The target was a two-component response regulator.

Target sequence: MKILIVDDESLIRELILQIIDELEDMDIETIEACDGVEGLELIKKEKPDIVLLDIMMPKMSGFEICRILQKEPPSWDMKVVMLTAKGQEIDKQTAKELGVKWYITKPFKIDDIIKLLKELTEVH

Starting binder: PSEREREERWRREGERLVEVLAKEEGVKGAEELKKKVLESEEAYRKLKILHEHIQAYPRDSKDGRRYLRFLFRTSDRIRRAQ

This is the structural model for those sequences.
Amino acid sequence: MKILIVDDESLIRELILQIIDELEDMDIETIEACDGVEGLELIKKEKPDIVLLDIMMPKMSGFEICRILQKEPPSWDMKVVMLTAKGQEIDKQTAKELGVKWYITKPFKIDDIIKLLKELTEVH
Amino acid sequence: PSEREREERWRREGERLVEVLAKEEGVKGAEELKKKVLESEEAYRKLKILHEHIQAYPRDSKDGRRYLRFLFRTSDRIRRAQ
């Protein structure tokens, strides 16, 4: 299982990595990107199974990445989970229009992330 | 606001944050941690984000205990960084 984390805040990536560590019975390889441009490059290069994608990033937003992926879909079953910030209303209609099925709100509820990651690995 | 004013605000907020973390959450080595936070905006942002996560969940909850553990690890790393 290969998970790509795309978020410009290093602590957010560290928190997600620590949460993933609690999935000890799963063979998970993690990759990090610090902005949307690097994220898109690593999607193409590393072909992750799951992408945890922050919406609000400088240069290239998570929505822009989703738009690109809709025009040029990956050849493998890649699942995208959007990350949102506290107090920031996510536009669910926009996320639906971009084909995003999953999202997680910051501050993270750890068990919700664990449960989702387990569900996504079972749906193969 | 000027660069000097932004830096002074961030530093004041960082010192206050470390004092709150030491007093309210039990973080150790407050004086060294303040020094590191005054030297690094990244260190400040890490502690601020962790504090926000801790404040979002009851202290005696599973998530609250996990985030407190993350705070202690992160503050230790910041304090010891060179």

All structures and effects on binding described here were computed, and none was measured in the laboratory.

Trial 1 made the replacement I49S in helix 3 of the starting binder, the first baseline, and left it far less likely to bind, by the model. Ile49 had rested against target Glu9 and Leu11, whereas the serine variant could not be placed reliably. A small polar side chain probably could not cover this largely nonpolar spot.

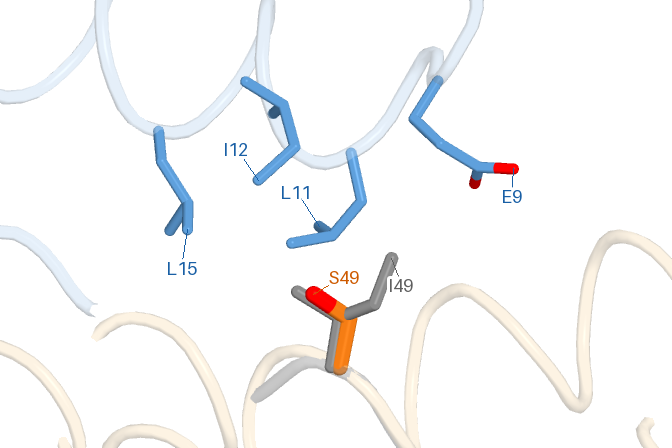
I49S laid onto the earlier pose, with the old side chain gray, the new one orange, and target Glu9, Leu11, Ile12 and Leu15 blue. In every panel, a dashed line is a polar contact in that particular model; only those that persist from model to model count as bonds in the text.

Trial 2 combined H53L in helix 3 with F70L in helix 4, and the model rated binding less likely. His53 had touched target Leu15, Pro107 and Phe108 and hydrogen-bonded to the Phe108 backbone, while Phe70 had lain against target Leu15, Gln18 and Ile110. The variant had no dependable pose, and this trial alone could not separate the two replacements.

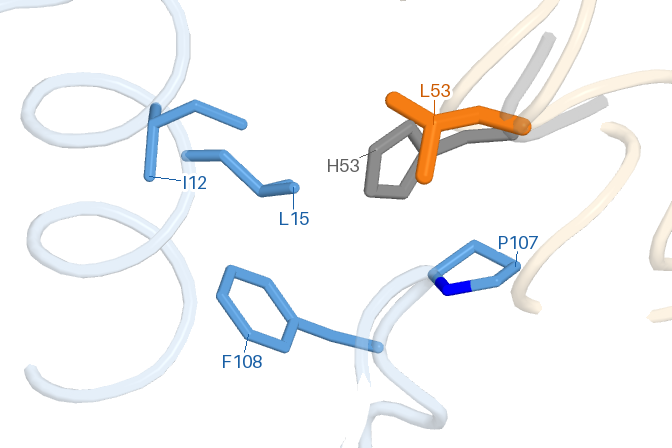
H53L beside target Ile12, Leu15, Pro107 and Phe108.

In trial 3, I49Q made predicted binding far less likely. The packing against target Glu9 and Leu11 again gave way to an uncertain pose. Since the longer glutamine fared poorly too, the position seemed to need hydrophobic character as well as size.

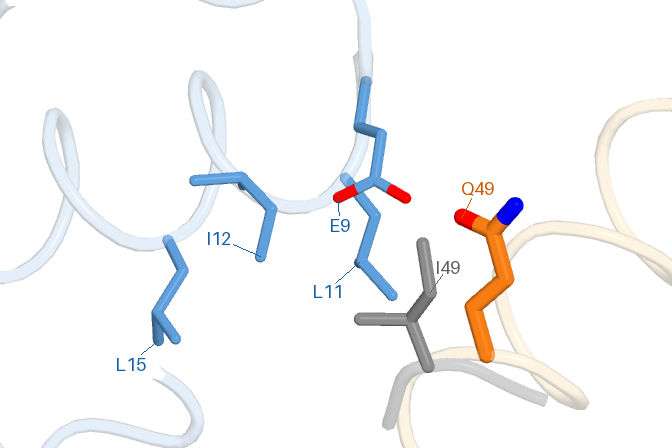
I49Q with target Glu9, Leu11, Ile12 and Leu15.

Trial 4 tested H53L alone, which was less likely to bind, by the model. No reliable pose emerged, so this replacement was harmful even without F70L. Leucine branches where histidine is flat, and its side chain cannot hydrogen-bond to the backbone of target Phe108; either difference might have mattered.

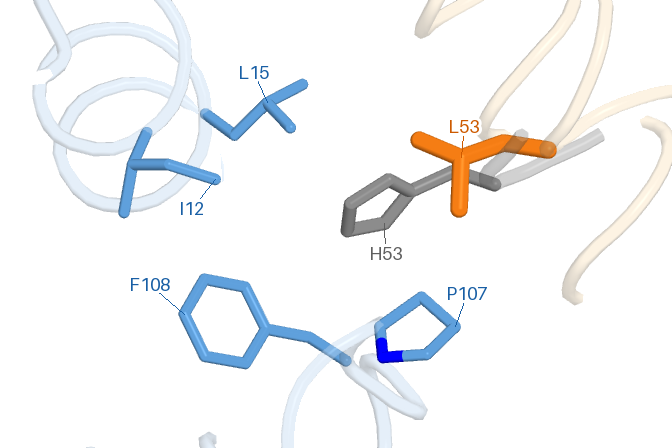
H53L near target Ile12, Leu15, Pro107 and Phe108.

With Y67S in helix 4, trial 5 gave a design that the model judged far less likely to bind. Tyr67 had packed against target Leu15 and Ile110 while hydrogen-bonding to the Phe108 backbone. Serine keeps a hydroxyl but lacks the ring and its reach, which may explain why no clear binding mode remained.

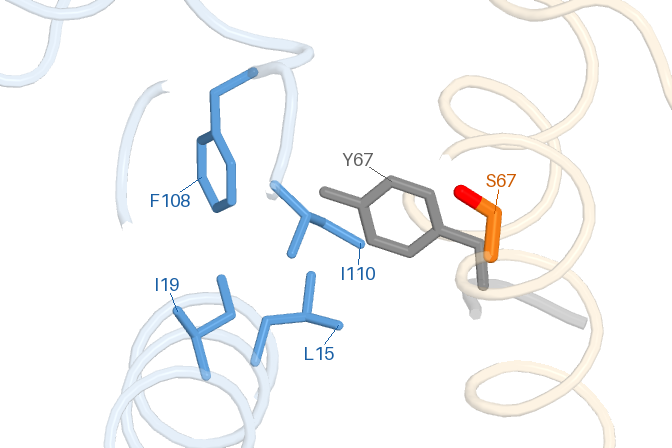
Y67S among target Leu15, Ile19, Phe108 and Ile110.

Trial 6, H53A, left the design about as likely to bind in the model, and the baseline was kept. Ala53 touched only target Pro107, giving up Leu15 and Phe108, and binder Ala56 lost its own contact with Pro107. The histidine's hydrogen bond therefore appeared dispensable, and leucine's penalty more plausibly came from an awkward shape.

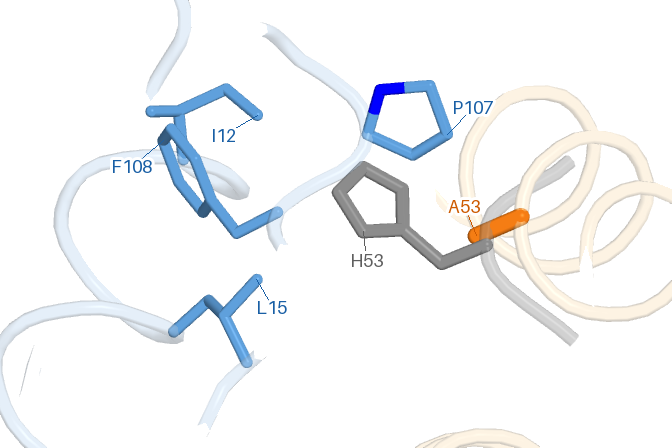
H53A facing target Ile12, Leu15, Pro107 and Phe108.

Trial 7 paired D63H with R66K in helix 4; the result was more likely to bind, by the model, and became the baseline. Asp63 had touched target Lys109 and hydrogen-bonded to the Ile110 backbone, whereas His63, in a shifted pose, met Ile114. Arg66 had contacted target Ile110 and formed salt bridges with Glu22 and Asp111, while Lys66 paired with Asp21 and Glu24. Among other adjustments, binder Lys46 moved from target Glu14 to Glu9 and Ser10. Neither replacement could be credited from this trial alone.

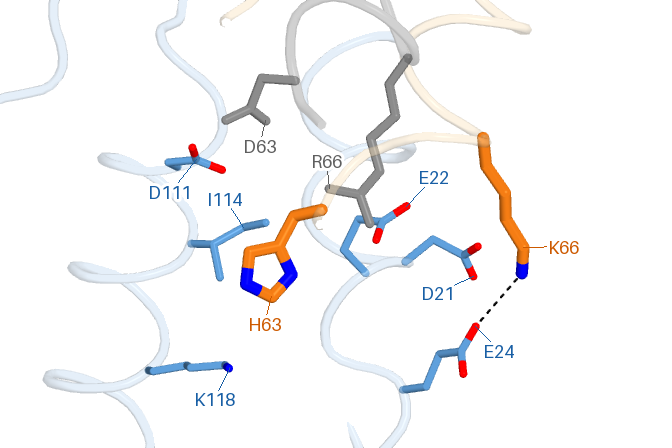
R66K and D63H, with the old binder laid onto the new pose, near target Asp21, Glu22, Glu24, Asp111 and Ile114.

Adding H53M and G64Y in trial 8 made binding far less likely, according to the model. His53 had engaged target Leu15, Pro107 and Phe108, and the backbone of binder Gly64, in helix 4, had hydrogen-bonded to target Glu22. The variant's placement was uncertain. Tyrosine may have crowded a close approach that glycine allowed, although methionine could also have contributed.

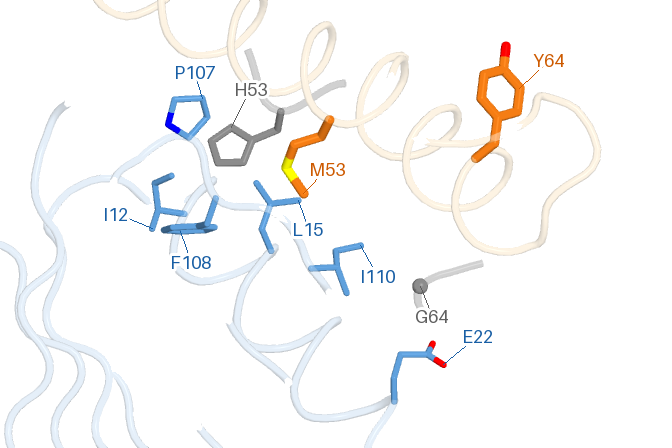
H53M and G64Y with target Leu15, Glu22, Pro107, Phe108 and Ile110.

Trial 9 applied H63D, giving a new baseline that the model found more likely to bind. The pose shifted again as position 63 left target Ile114 to lie against Lys109 and Ile110. There the carboxylate formed a salt bridge with the lysine and a hydrogen bond to the Ile110 backbone. Binder Leu50 also reached target Leu11, and binder Tyr57 gained contacts with Pro107. This design differed from the start only by R66K, so the net predicted gain belonged to Lys66.

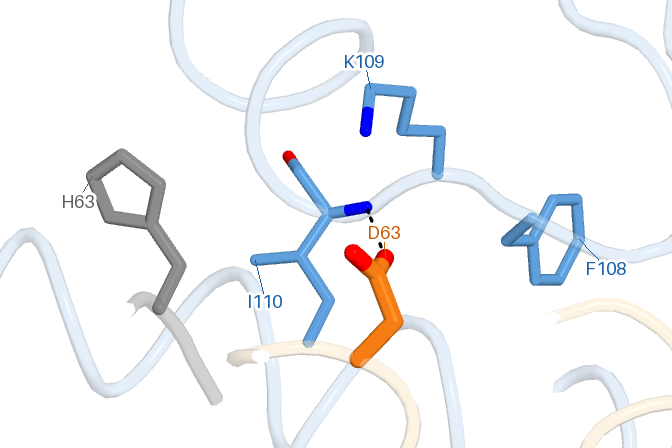
H63D, with the old binder laid onto the new pose, beside target Phe108, Lys109 and Ile110.

In trial 10, the helix 4 variant K62W was far less likely to bind, by the model. Lys62 had formed salt bridges with target Glu22 and Asp111 and leaned on Ile110; tryptophan kept only the Ile110 contact. Neighbouring Asp63 also lost its salt bridge to target Lys109 and its packing against Ile110. Aromatic bulk was apparently no substitute for a positive charge between two acidic residues.

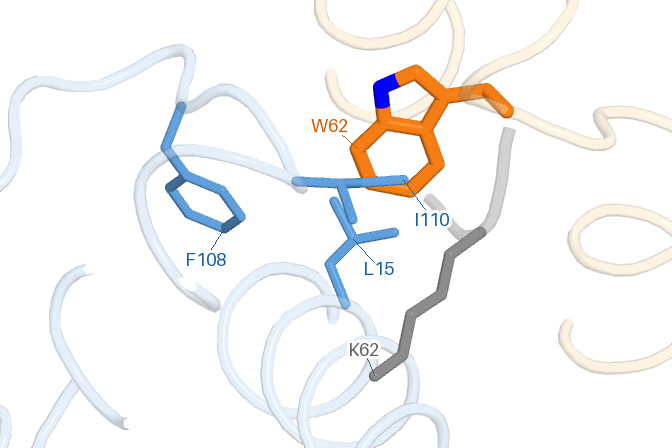
K62W, with the old binder laid onto the new pose, near target Leu15, Phe108 and Ile110.

Trial 11 brought I49A and D63M together, and modelled binding became far less likely. Ile49 had covered target Glu9, Leu11 and Ile12, and Asp63 had held target Lys109 and Ile110. No trustworthy pose was obtained. Alanine removed nonpolar surface and methionine removed a charged hydrogen-bond acceptor, so either or both could have been responsible.

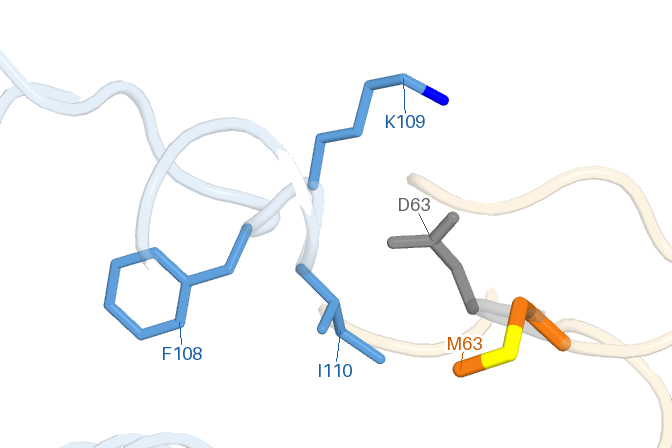
D63M laid onto the earlier pose, with target Phe108, Lys109 and Ile110.

F70Q, in trial 12, made the design more likely to bind in the model and was carried forward. Phe70 had lain against target Leu11, Glu14, Leu15 and Gln18. Gln70 still touched both leucines and hydrogen-bonded to Glu14 and Gln18, suggesting that an amide suited this partly polar helix face better than a ring. Binder Lys66 traded target Ile19 and Glu22 for a hydrogen bond to Gln18, binder Lys46 gained one to Ser10, and binder His53 lost touch with Leu15.

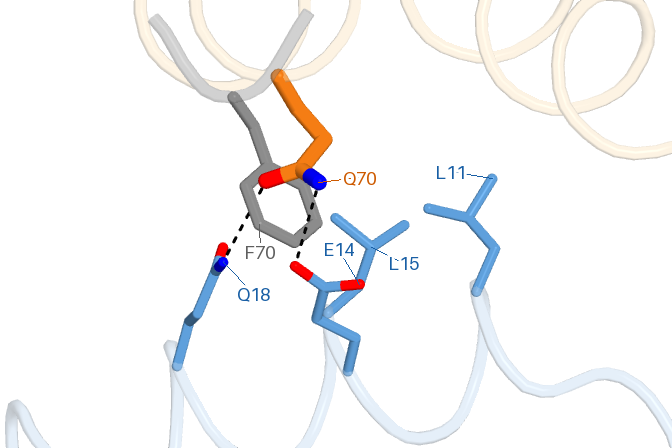
F70Q against target Leu11, Glu14, Leu15 and Gln18.

Trial 13 introduced E15V in binder helix 1 and R73K in helix 4. By the model, this design was more likely to bind, and both replacements entered the baseline. Arg73 had only grazed target Gln18, whereas Lys73 formed a salt bridge with Glu14. Binder position 15 made no lasting target contact in either form. The new charge pair was the more evident explanation, but neither replacement was tested alone.

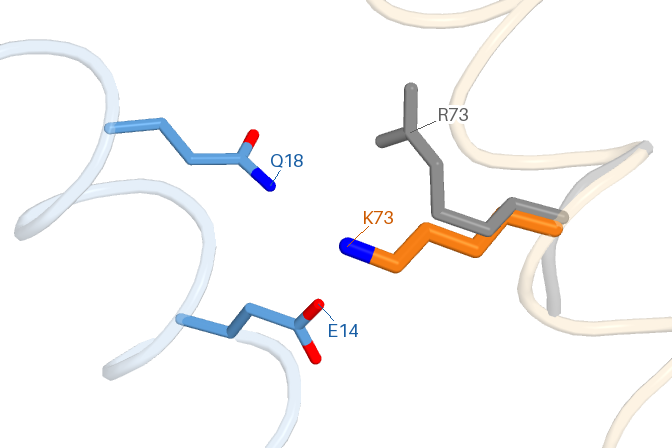
R73K with target Glu14 and Gln18.

In trial 14, R45K and K46F in helix 3 left the design far less likely to bind, as modelled. Arg45 had formed a salt bridge with target Glu9, but the shorter Lys45 found no steady partner. Phe46 kept the contact with target Leu11 and lost the hydrogen bond that Lys46 had made to Ser10. Packing also changed at binder His53, Tyr67 and Gln70. The missing polar contacts probably mattered, though their separate costs were unknown.

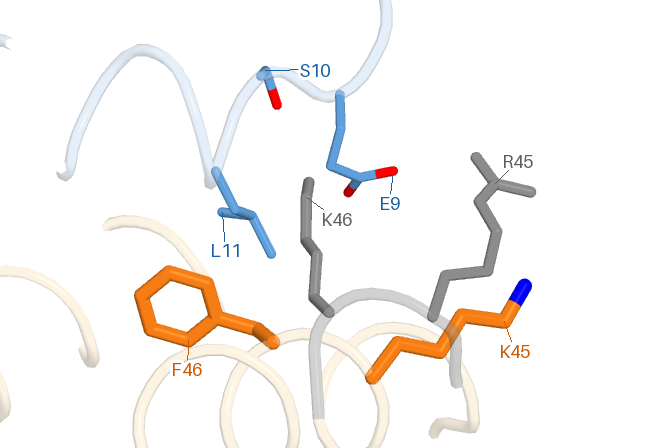
K46F and R45K beside target Glu9, Ser10 and Leu11.

After K62R in trial 15, the model considered binding about equally likely, and the baseline retained lysine. Arginine reproduced the salt bridges to target Glu22 and Asp111 and the contact with Ile110, while binder Lys46 gained a salt bridge to Glu9. Set beside the tryptophan result, this suggested that position 62 needed a long, positively charged side chain of either kind.

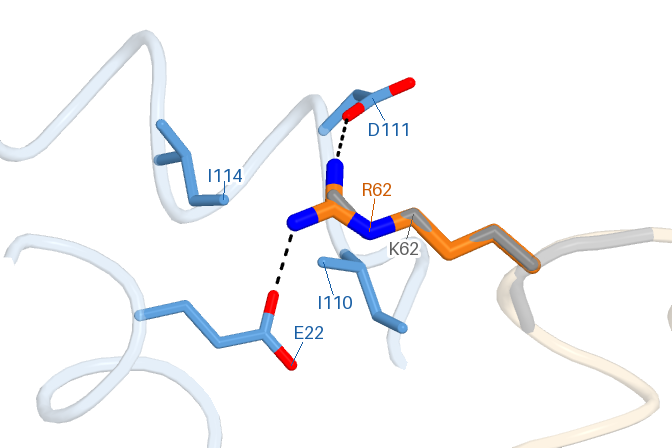
K62R among target Glu22, Ile110, Asp111 and Ile114.

Trial 16 placed Y57W in the loop between helices 3 and 4, making predicted binding far less likely. Tyr57 had packed along target Pro107, Phe108 and Lys109 and hydrogen-bonded to the backbone of all three. Trp57 merely touched the latter two, and binder Lys73 lost target Glu14, although binder Lys66 regained Glu22. The larger ring, lacking a hydroxyl, presumably could not satisfy the backbone of this target loop.

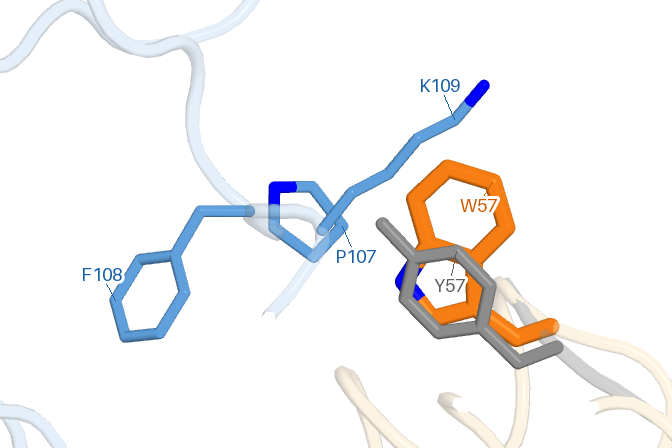
Y57W alongside target Pro107, Phe108 and Lys109.

The best design was that of trial 13, which carried E15V, R66K, F70Q and R73K. Its interface was confidently predicted, and by the model it was far more likely to bind than the start.

Final binder: PSEREREERWRREGVRLVEVLAKEEGVKGAEELKKKVLESEEAYRKLKILHEHIQAYPRDSKDGRKYLRQLFKTSDRIRRAQ

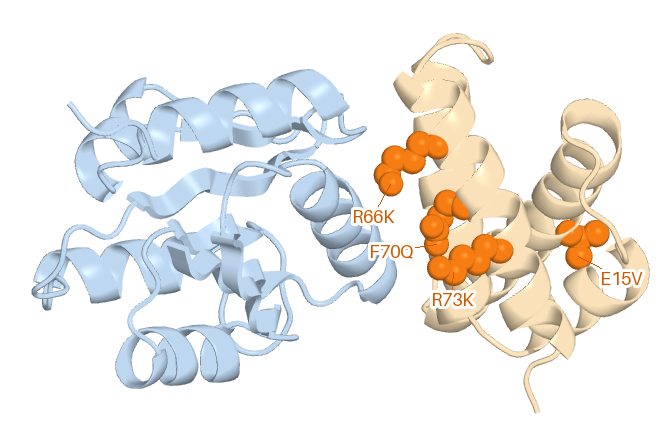
The final complex, with the target pale blue, the binder pale orange and side chains that differ from the start as orange spheres.

Overall, the predictions favored a binder with a hydrophobic side chain at position 49, against target Leu11 and Ile12, and tyrosines at 57 and 67 that both packed and hydrogen-bonded to the target loop around Phe108. Around this core they favored aspartate at 63 for target Lys109 and Ile110, lysine or arginine at 62 for Glu22 and Asp111, lysine over arginine at 66, and glutamine at 70 for Glu14 and Gln18. Binder Arg45, Lys46 and Lys73, facing target Glu9, Ser10 and Glu14, were supported only by paired replacements. Position 53 accepted histidine or alanine. The predictions disfavored leucine at 53, polar side chains at 49, serine at 67, and tryptophan in place of the hydrogen bonds at 57 or the charge at 62.